# Shaping a nanobody against a tyrosine-tRNA ligase

The target is a tyrosine-tRNA ligase from the TACK group, possibly just one domain of it: MIEAKMSKSRPGGAIFIHDSPETIIRKVRGAFCPPREVELNPVMELAKYVVFRDRREPLVVVNRKTGEKLVFNSYSELEDAYVRGRVHPLDLKLTIAEELIRVLEPARRYFLEGAGRRYLEEMREIRITR

The starting binder is a nanobody: QVQLQESGGGLVQPGGSLRLSCIASGRTSDLNSMGWFRQVPGKERTFVSGINLIDGRTYYVNSVKGRFTISRDRAKNTVYLQMNSLKPEDTAVYYCAADSLYSYDYYWGQGTQVTVSS

The predicted pose of the binder on its target:
Amino acid sequence: MIEAKMSKSRPGGAIFIHDSPETIIRKVRGAFCPPREVELNPVMELAKYVVFRDRREPLVVVNRKTGEKLVFNSYSELEDAYVRGRVHPLDLKLTIAEELIRVLEPARRYFLEGAGRRYLEEMREIRITR
Amino acid sequence: QVQLQESGGGLVQPGGSLRLSCIASGRTSDLNSMGWFRQVPGKERTFVSGINLIDGRTYYVNSVKGRFTISRDRAKNTVYLQMNSLKPEDTAVYYCAADSLYSYDYYWGQGTQVTVSS
């Protein structure tokens, strides 16, 4: 589930299993996320490989300027909509950050609040992205 | 708000070089990333290259890798696109773009024409 980070040192770029919700939001907001571009888009990578990996419910992205709700039953549907410009980058970032917080919550709770706390020191080098 | 002003476009022969500049003005302290898109008449704008202003990481589509280099001058709030080994397929209007940490606005410049022709 949790992957080791690349060897590069880039503060604020990688998301760790122990990151707080506030830290996750900040990191995702600061990620590169160009309109319509999927292949060079870290936020879309998080959507594909983390948010949609084992997902059973649709993803809902709300356009905050219009109030429109876009419902995606798969990553492929989200990808198509993003390429067509139907999803604004900031709306994507906020949605993916919220979903990432939810997906990581069981692991974060185990390591920060439960029996797994002593193992956290051994796992400090483990990152979810980059 | 943020205003973007491109410059550096023009007519060049295949194999030539051009350097595009994009100066950001206004509330630039909140910018997250800047980059370049291009558009051929009748088609959608497509991403070319970008730079994350927070971590300095650069991004290039495969068709321009090794030929184009994006860079920035933080003091001047300017991003450059050095375009070498230009091909007729690079002919397009090039748009500077930027996003902000604090607004839903994605800012665009007015575009600068690049024409690669014999």
């Amino acid at each position: 589930m949790i992957e080791a980070k690349m060897s590069k040192s880039r503060p604020g770029g990688a998301i760790f299993i122990h990151d707080s919700p506030e830290t996750i939001i900040r990191k995702v907001r600061g990620a590169f996320c160009p309109p319509r571009e999927v292949e060079l888009n870290p936020v879309m990578e998080l959507a594909k490989y983390v948010v949609f990996r084992d997902r059973r419910e649709p993803l809902v992205v709300v356009n905050r300027k219009t109030g429109e709700k876009l419902v995606f039953n798969s990553y492929s549907e989200l990808e198509d909509a993003y390429v067509r410009g139907r999803v604004h980058p900031l709306d994507l970032k906020l949605t993916i950050a919220e979903e990432l917080i939810r997906v990581l919550e069981p692991a974060r709770r185990y390591f920060l609040e439960g029996a797994g706390r002593r193992y956290l020191e051994e796992m400090r080098e483990i990152r979810i992205t980059r | 708000q943020v205003q973007l002003q491109e410059s550096g476009g023009g007519l060049v022969q295949p194999g030539g070089s051009l350097r595009l500049s994009c100066i950001a003005s206004g509330r630039t302290s909140d910018l997250n990333s800047m980059g370049w898109f291009r558009q051929v008449p009748g088609k959608e704008r497509t991403f070319v290259s970008g730079i994350n202003l927070i971590d300095g990481r650069t991004y290039y589509v495969n068709s321009v890798k090794g030929r184009f280099t994006i860079s920035r001058d933080r003091a001047k709030n300017t991003v450059y696109l050095q375009m070498n080994s230009l091909k007729p397929e690079d002919t397009a209007v090039y748009y500077c773009a930027a996003d902000s940490l604090y607004s839903y606005d994605y800012y665009w410049g007015q575009g600068t024409q690049v024409t690669v022709s014999s």

The nanobody covers a target loop containing F32, P34 and P35, along with helical residues around G30 and L90. Charged target side chains, including R36, K65 and K93, offer salt bridges. All three CDR loops and part of the nanobody's framework take part, and numbering is sequential along each chain. The structures and binding effects here all come from computation, and none has been measured.

## CDR1 and CDR2 around the target's F32

What happens when CDR1 takes on a long, charged side chain through S33R? Predicted binding is far weaker. The original serine sits against the target's F32, whereas the arginine mutant cannot be placed on the target with confidence. Arginine may be too bulky for this spot.

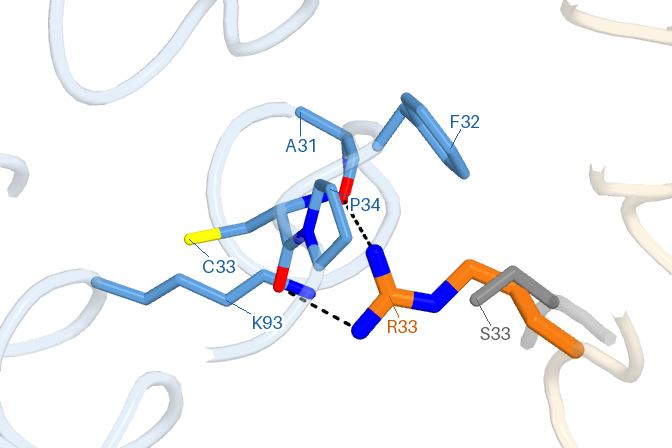
S33R near target A31, F32, C33 and K93, with the old side chain in gray, the new one in orange and target residues in blue. The close-ups each come from a single predicted structure, whose polar contacts are dashed; the description keeps to bonds found in a majority of the models.

How do two phenylalanines in CDR2, R57F/Y59F, fare? The pair is predicted to diminish binding. Position 57 still touches the target's R10, now without a like charge, and position 59 keeps target F32 and L40 while adding R130. Elsewhere, binder D99 loses its salt bridge to K93 and binder L101 stops resting on R29, losses that may outweigh any local gain.

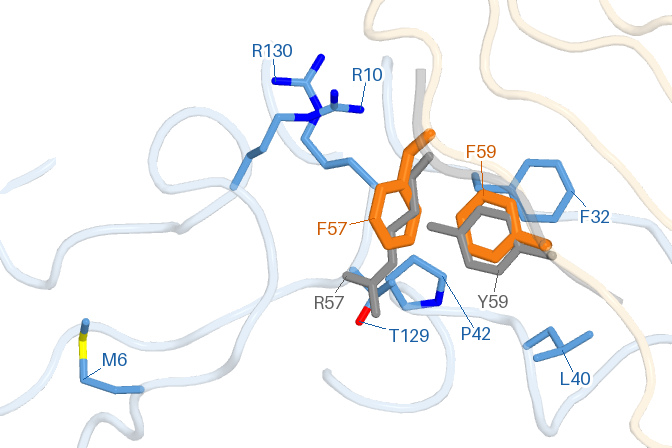
R57F/Y59F with target R10, F32, L40 and R130.

What about G50L/D105E, which enlarges residues in CDR2 and CDR3? It is predicted to destabilize the complex severely. Beforehand, binder G50 grazes the target's F32 and binder D105 forms a salt bridge with K65. The mutant has no reliable bound arrangement, so the contacts cannot tell us which mutation is responsible.

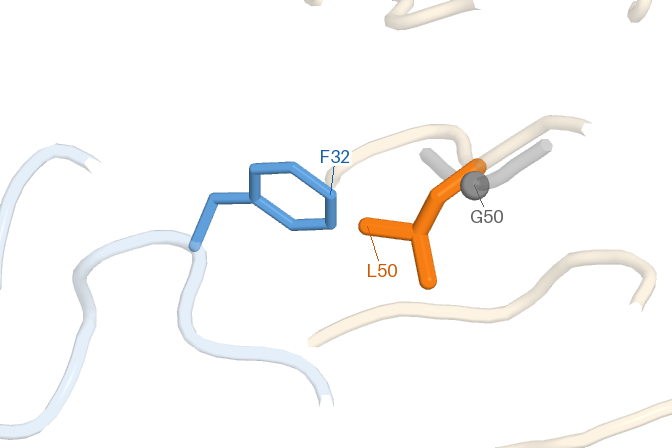
G50L beside target F32.

## CDR3 along the helix at L90

Does swapping a ring for a small polar side chain, Y104T, matter? Predicted binding is about the same, and the starting design remains the running best. The tyrosine touches target R64, K65, H88, L90 and D91, hydrogen bonding with H88 and D91. Threonine keeps only L90. Binder Y106 picks up target P89, which may partly compensate, although binder L101 no longer leans on R29.

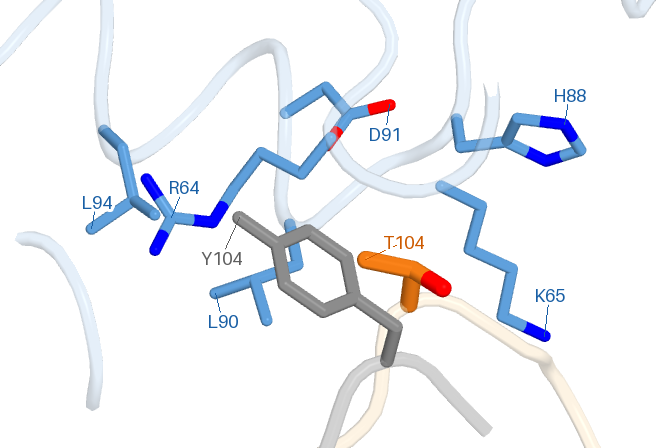
Y104T among target R64, K65, H88, L90 and D91.

And if a longer acid accompanies a small amide, as in D99E/Y104N? This mutant is predicted to bind more tightly and becomes the running best. E99 preserves the salt bridge to target K93, while N104 touches only L90. Binder Y106 again gains P89, and binder Y59 loses L40. Glutamate might reach the lysine more comfortably, but neither mutation can be credited separately.

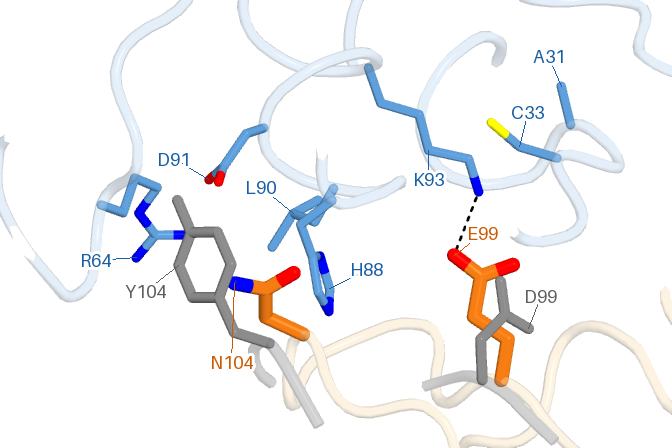
D99E/Y104N with target H88, L90, D91 and K93.

## The stretch from G30 to P35

What comes of shrinking one tyrosine and enlarging another with Y59V/Y106W? The predicted effect is strongly negative. V59 holds target F32 and regains L40, while W106 keeps P35 and trades P89 for P34. Binder N32 gains a hydrogen bond to the G30 backbone, but binder F37 and I54 lose their packing against P35 and G30, respectively. This mutant alone cannot separate the two mutations.

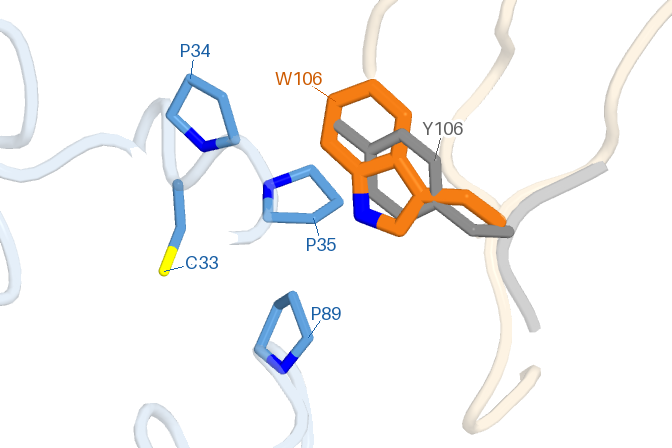
Y106W with target C33, P34, P35 and P89.

Would a larger ring, Y59W, suit CDR2? The mutant is predicted to bind much more weakly. Tyrosine lies against the target's F32 in the running best, but with tryptophan no dependable complex emerges. The bigger ring may not fit the available space.

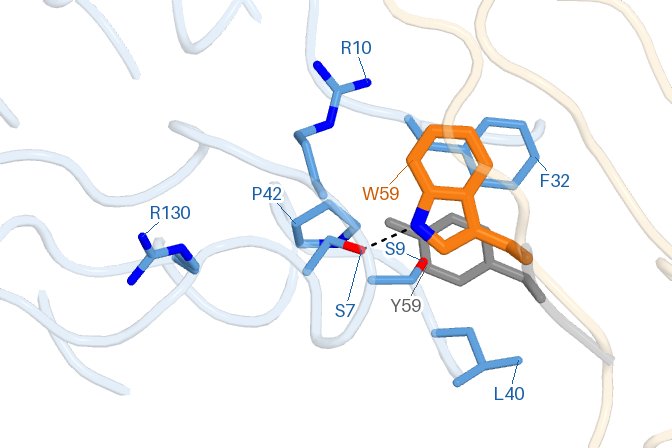
Y59W near target R10, F32, L40 and R130.

How does the interface respond to an added ring and a reversed charge, N32Y/R57D? Predicted binding falls sharply. Position 32 exchanges a hydrogen bond to the target's R29 backbone for packing against G30, which binder I54 no longer touches. D57 removes a positive charge near target R10 and R130, but it gives up packing against R10 and hardly reaches either. Both mutations could contribute to the decline.

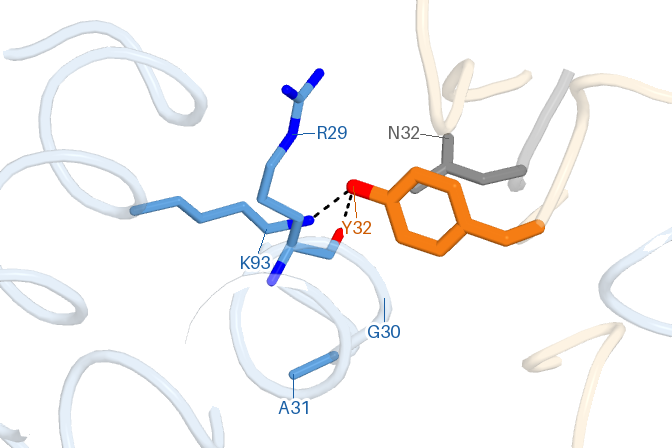
N32Y beside target R29, G30 and A31.

What does Y106W do by itself? It is predicted to stabilize the complex and joins D99E/Y104N in the running best. Tryptophan retains the tyrosine's contacts with target P35 and P89 and adds P34. Proline rings pack well against aromatic faces, so the broader indole plausibly suits this patch. The result also points to Y59V, alone or in combination, as the problem in Y59V/Y106W.

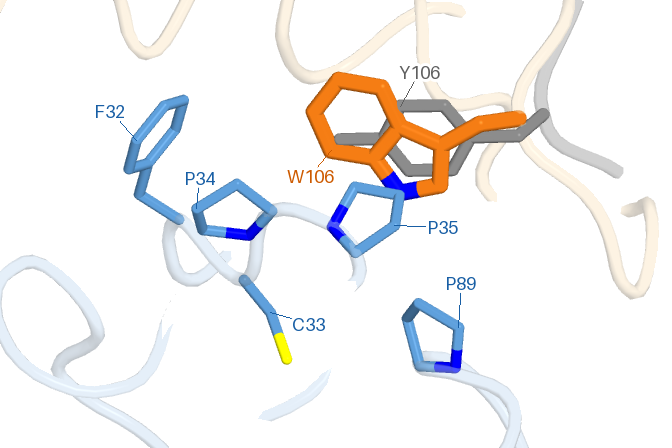
Y106W among target F32, P34, P35 and P89.

Does a modest addition in CDR2, G50S, make a difference? It is predicted to diminish binding greatly. The glycine only brushes the target's F32, yet the serine mutant has no trustworthy placement. There may be no room for a side chain, or the nanobody may need glycine's backbone freedom here.

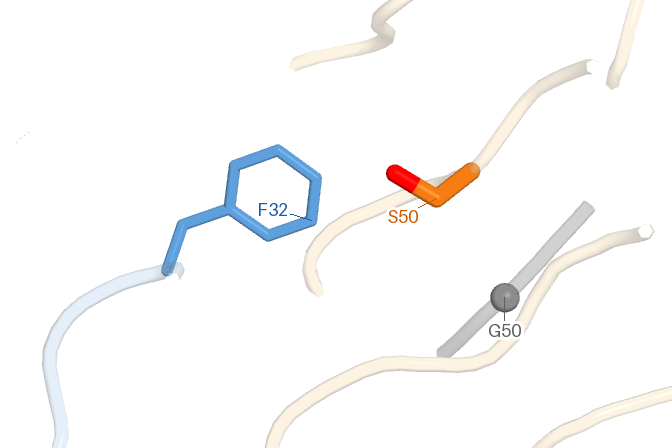
G50S next to target F32.

## The polar patch around N63 and D91

What does one extra methylene group do in N104Q? The mutation is predicted to boost binding and is carried forward. Where asparagine only touches target L90, glutamine hydrogen bonds to N63 and D91, lies against K65, H88 and D91, and makes a backbone-to-backbone hydrogen bond with L90. The longer amide seems to reach partners the shorter one misses. Binder N32, D105 and W106 also gain packing against G30, P89 and F32, respectively, while binder L101 loses its packing against R29.

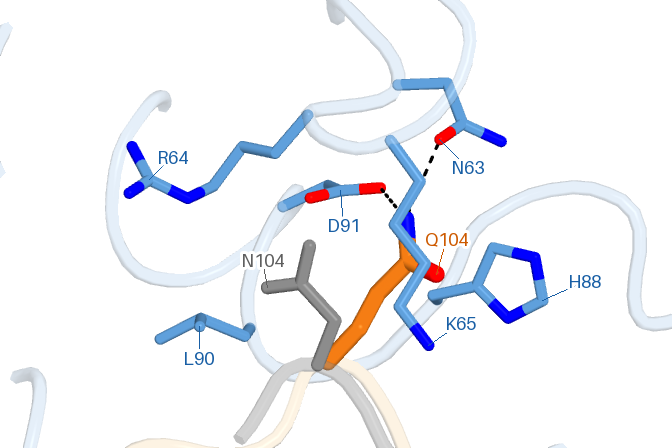
N104Q with target N63, K65, H88, L90 and D91.

## F32 and its neighbors

How do two hydrophobic replacements, G50V/S103L, play out? Predicted binding is far weaker than for the running best. Binder G50 and S103 make only glancing contact with target F32 and L90, respectively, and the mutant's bound position is uncertain. Trouble at position 50 would agree with G50S, but the effect of S103L remains unknown.

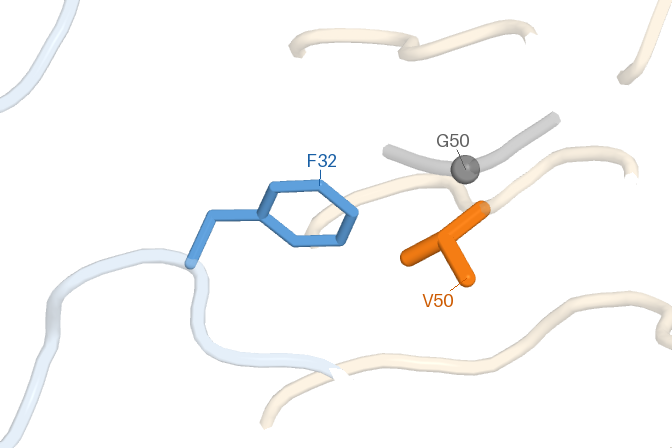
G50V alongside target F32.

What if CDR1 receives a pair of opposite charges, S33D/M34R? The predicted effect is large and negative. Position 33 still meets target F32, and position 34 still scarcely reaches it. Binder I54 loses G30, and binder D105 shifts its packing from P89 to H88. These small changes do not explain the size of the drop, though placing charge beside a nonpolar ring may be costly.

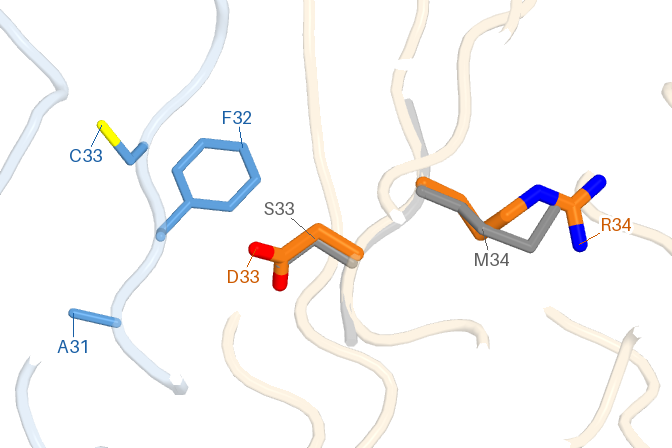
S33D/M34R near target A31, F32 and C33.

How does an aliphatic side chain compare with an aromatic one in W106L? The mutant is predicted to bind far more weakly. Tryptophan spans target F32, C33, P34, P35 and P89 and hydrogen bonds to the C33 backbone. Leucine reaches only P35, H88 and P89, and its side chain cannot donate that bond. Other contacts rearrange, with both gains and losses, but reduced coverage of the loop is a likely cause.

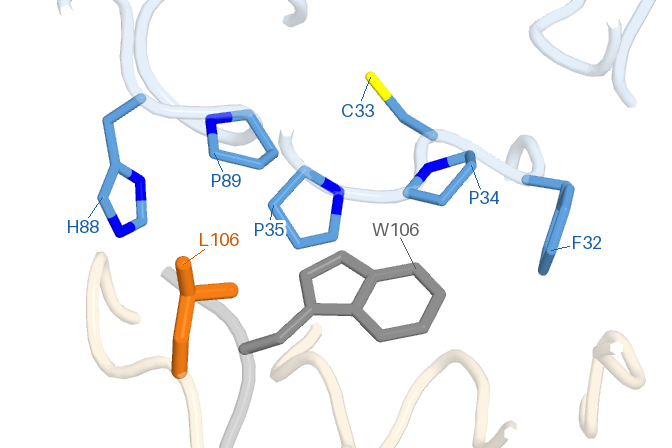
W106L with target F32, C33, P34, P35, H88 and P89.

Does moving a side-chain branch, as in I54L, change anything? Predicted binding is essentially unchanged, so the running best keeps isoleucine. Both residues rest against the target's G30, although binder N32 loses its own packing there in the mutant. Either hydrophobic shape appears to serve.

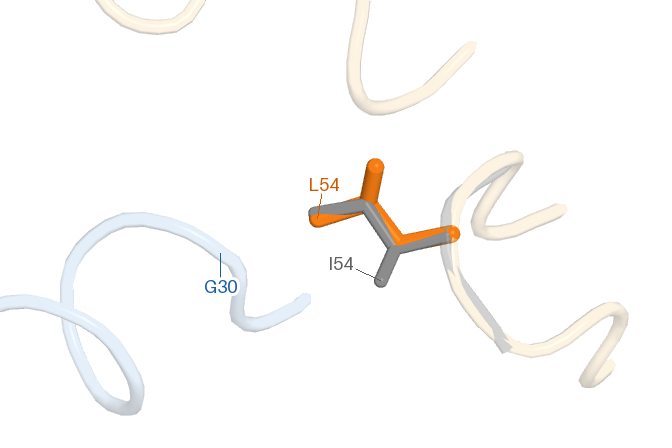
I54L beside target G30.

## What this target wants from a binder

The best design overall carries D99E/Y104Q/Y106W and is predicted to bind far more tightly than the start, with a confidently modelled interface: QVQLQESGGGLVQPGGSLRLSCIASGRTSDLNSMGWFRQVPGKERTFVSGINLIDGRTYYVNSVKGRFTISRDRAKNTVYLQMNSLKPEDTAVYYCAAESLYSQDWYWGQGTQVTVSS

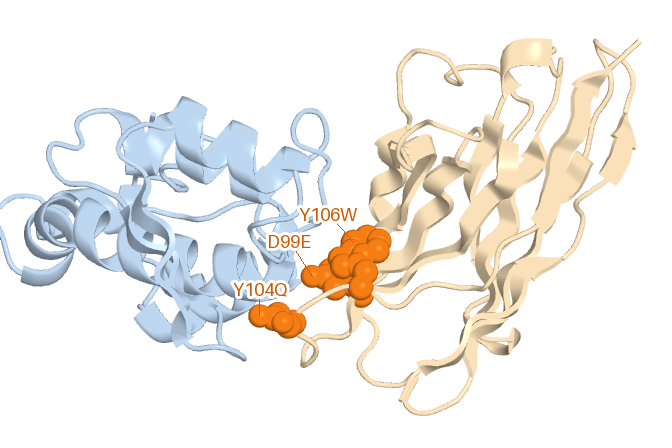
The whole final complex, with the target in pale blue, the binder in pale orange and side chains that differ from the start as orange spheres.

In CDR3, the predictions favor a broad aromatic at binder position 106, where tryptophan covers the target's prolines and bonds to the C33 backbone. At 104 they favor glutamine over asparagine, apparently for its reach toward target N63 and D91. Contact alone is a poor guide there, since tyrosine and threonine fare alike. An acid at 99 pairs with target K93, though glutamate's advantage over aspartate is never isolated.

Around target F32, the predictions favor keeping binder S33 small and neutral, G50 as glycine and Y59 as tyrosine. Isoleucine or leucine serves at 54. The framework supplies contacts that no mutant tests directly: F37 and W108 against target P35, F47 against the F32 loop, and E44 paired with R36.

The changes to avoid, by these predictions, are a side chain at 50, charge at 33, a large change of size at 59 and leucine at 106, bearing in mind that some of this evidence comes from double mutants.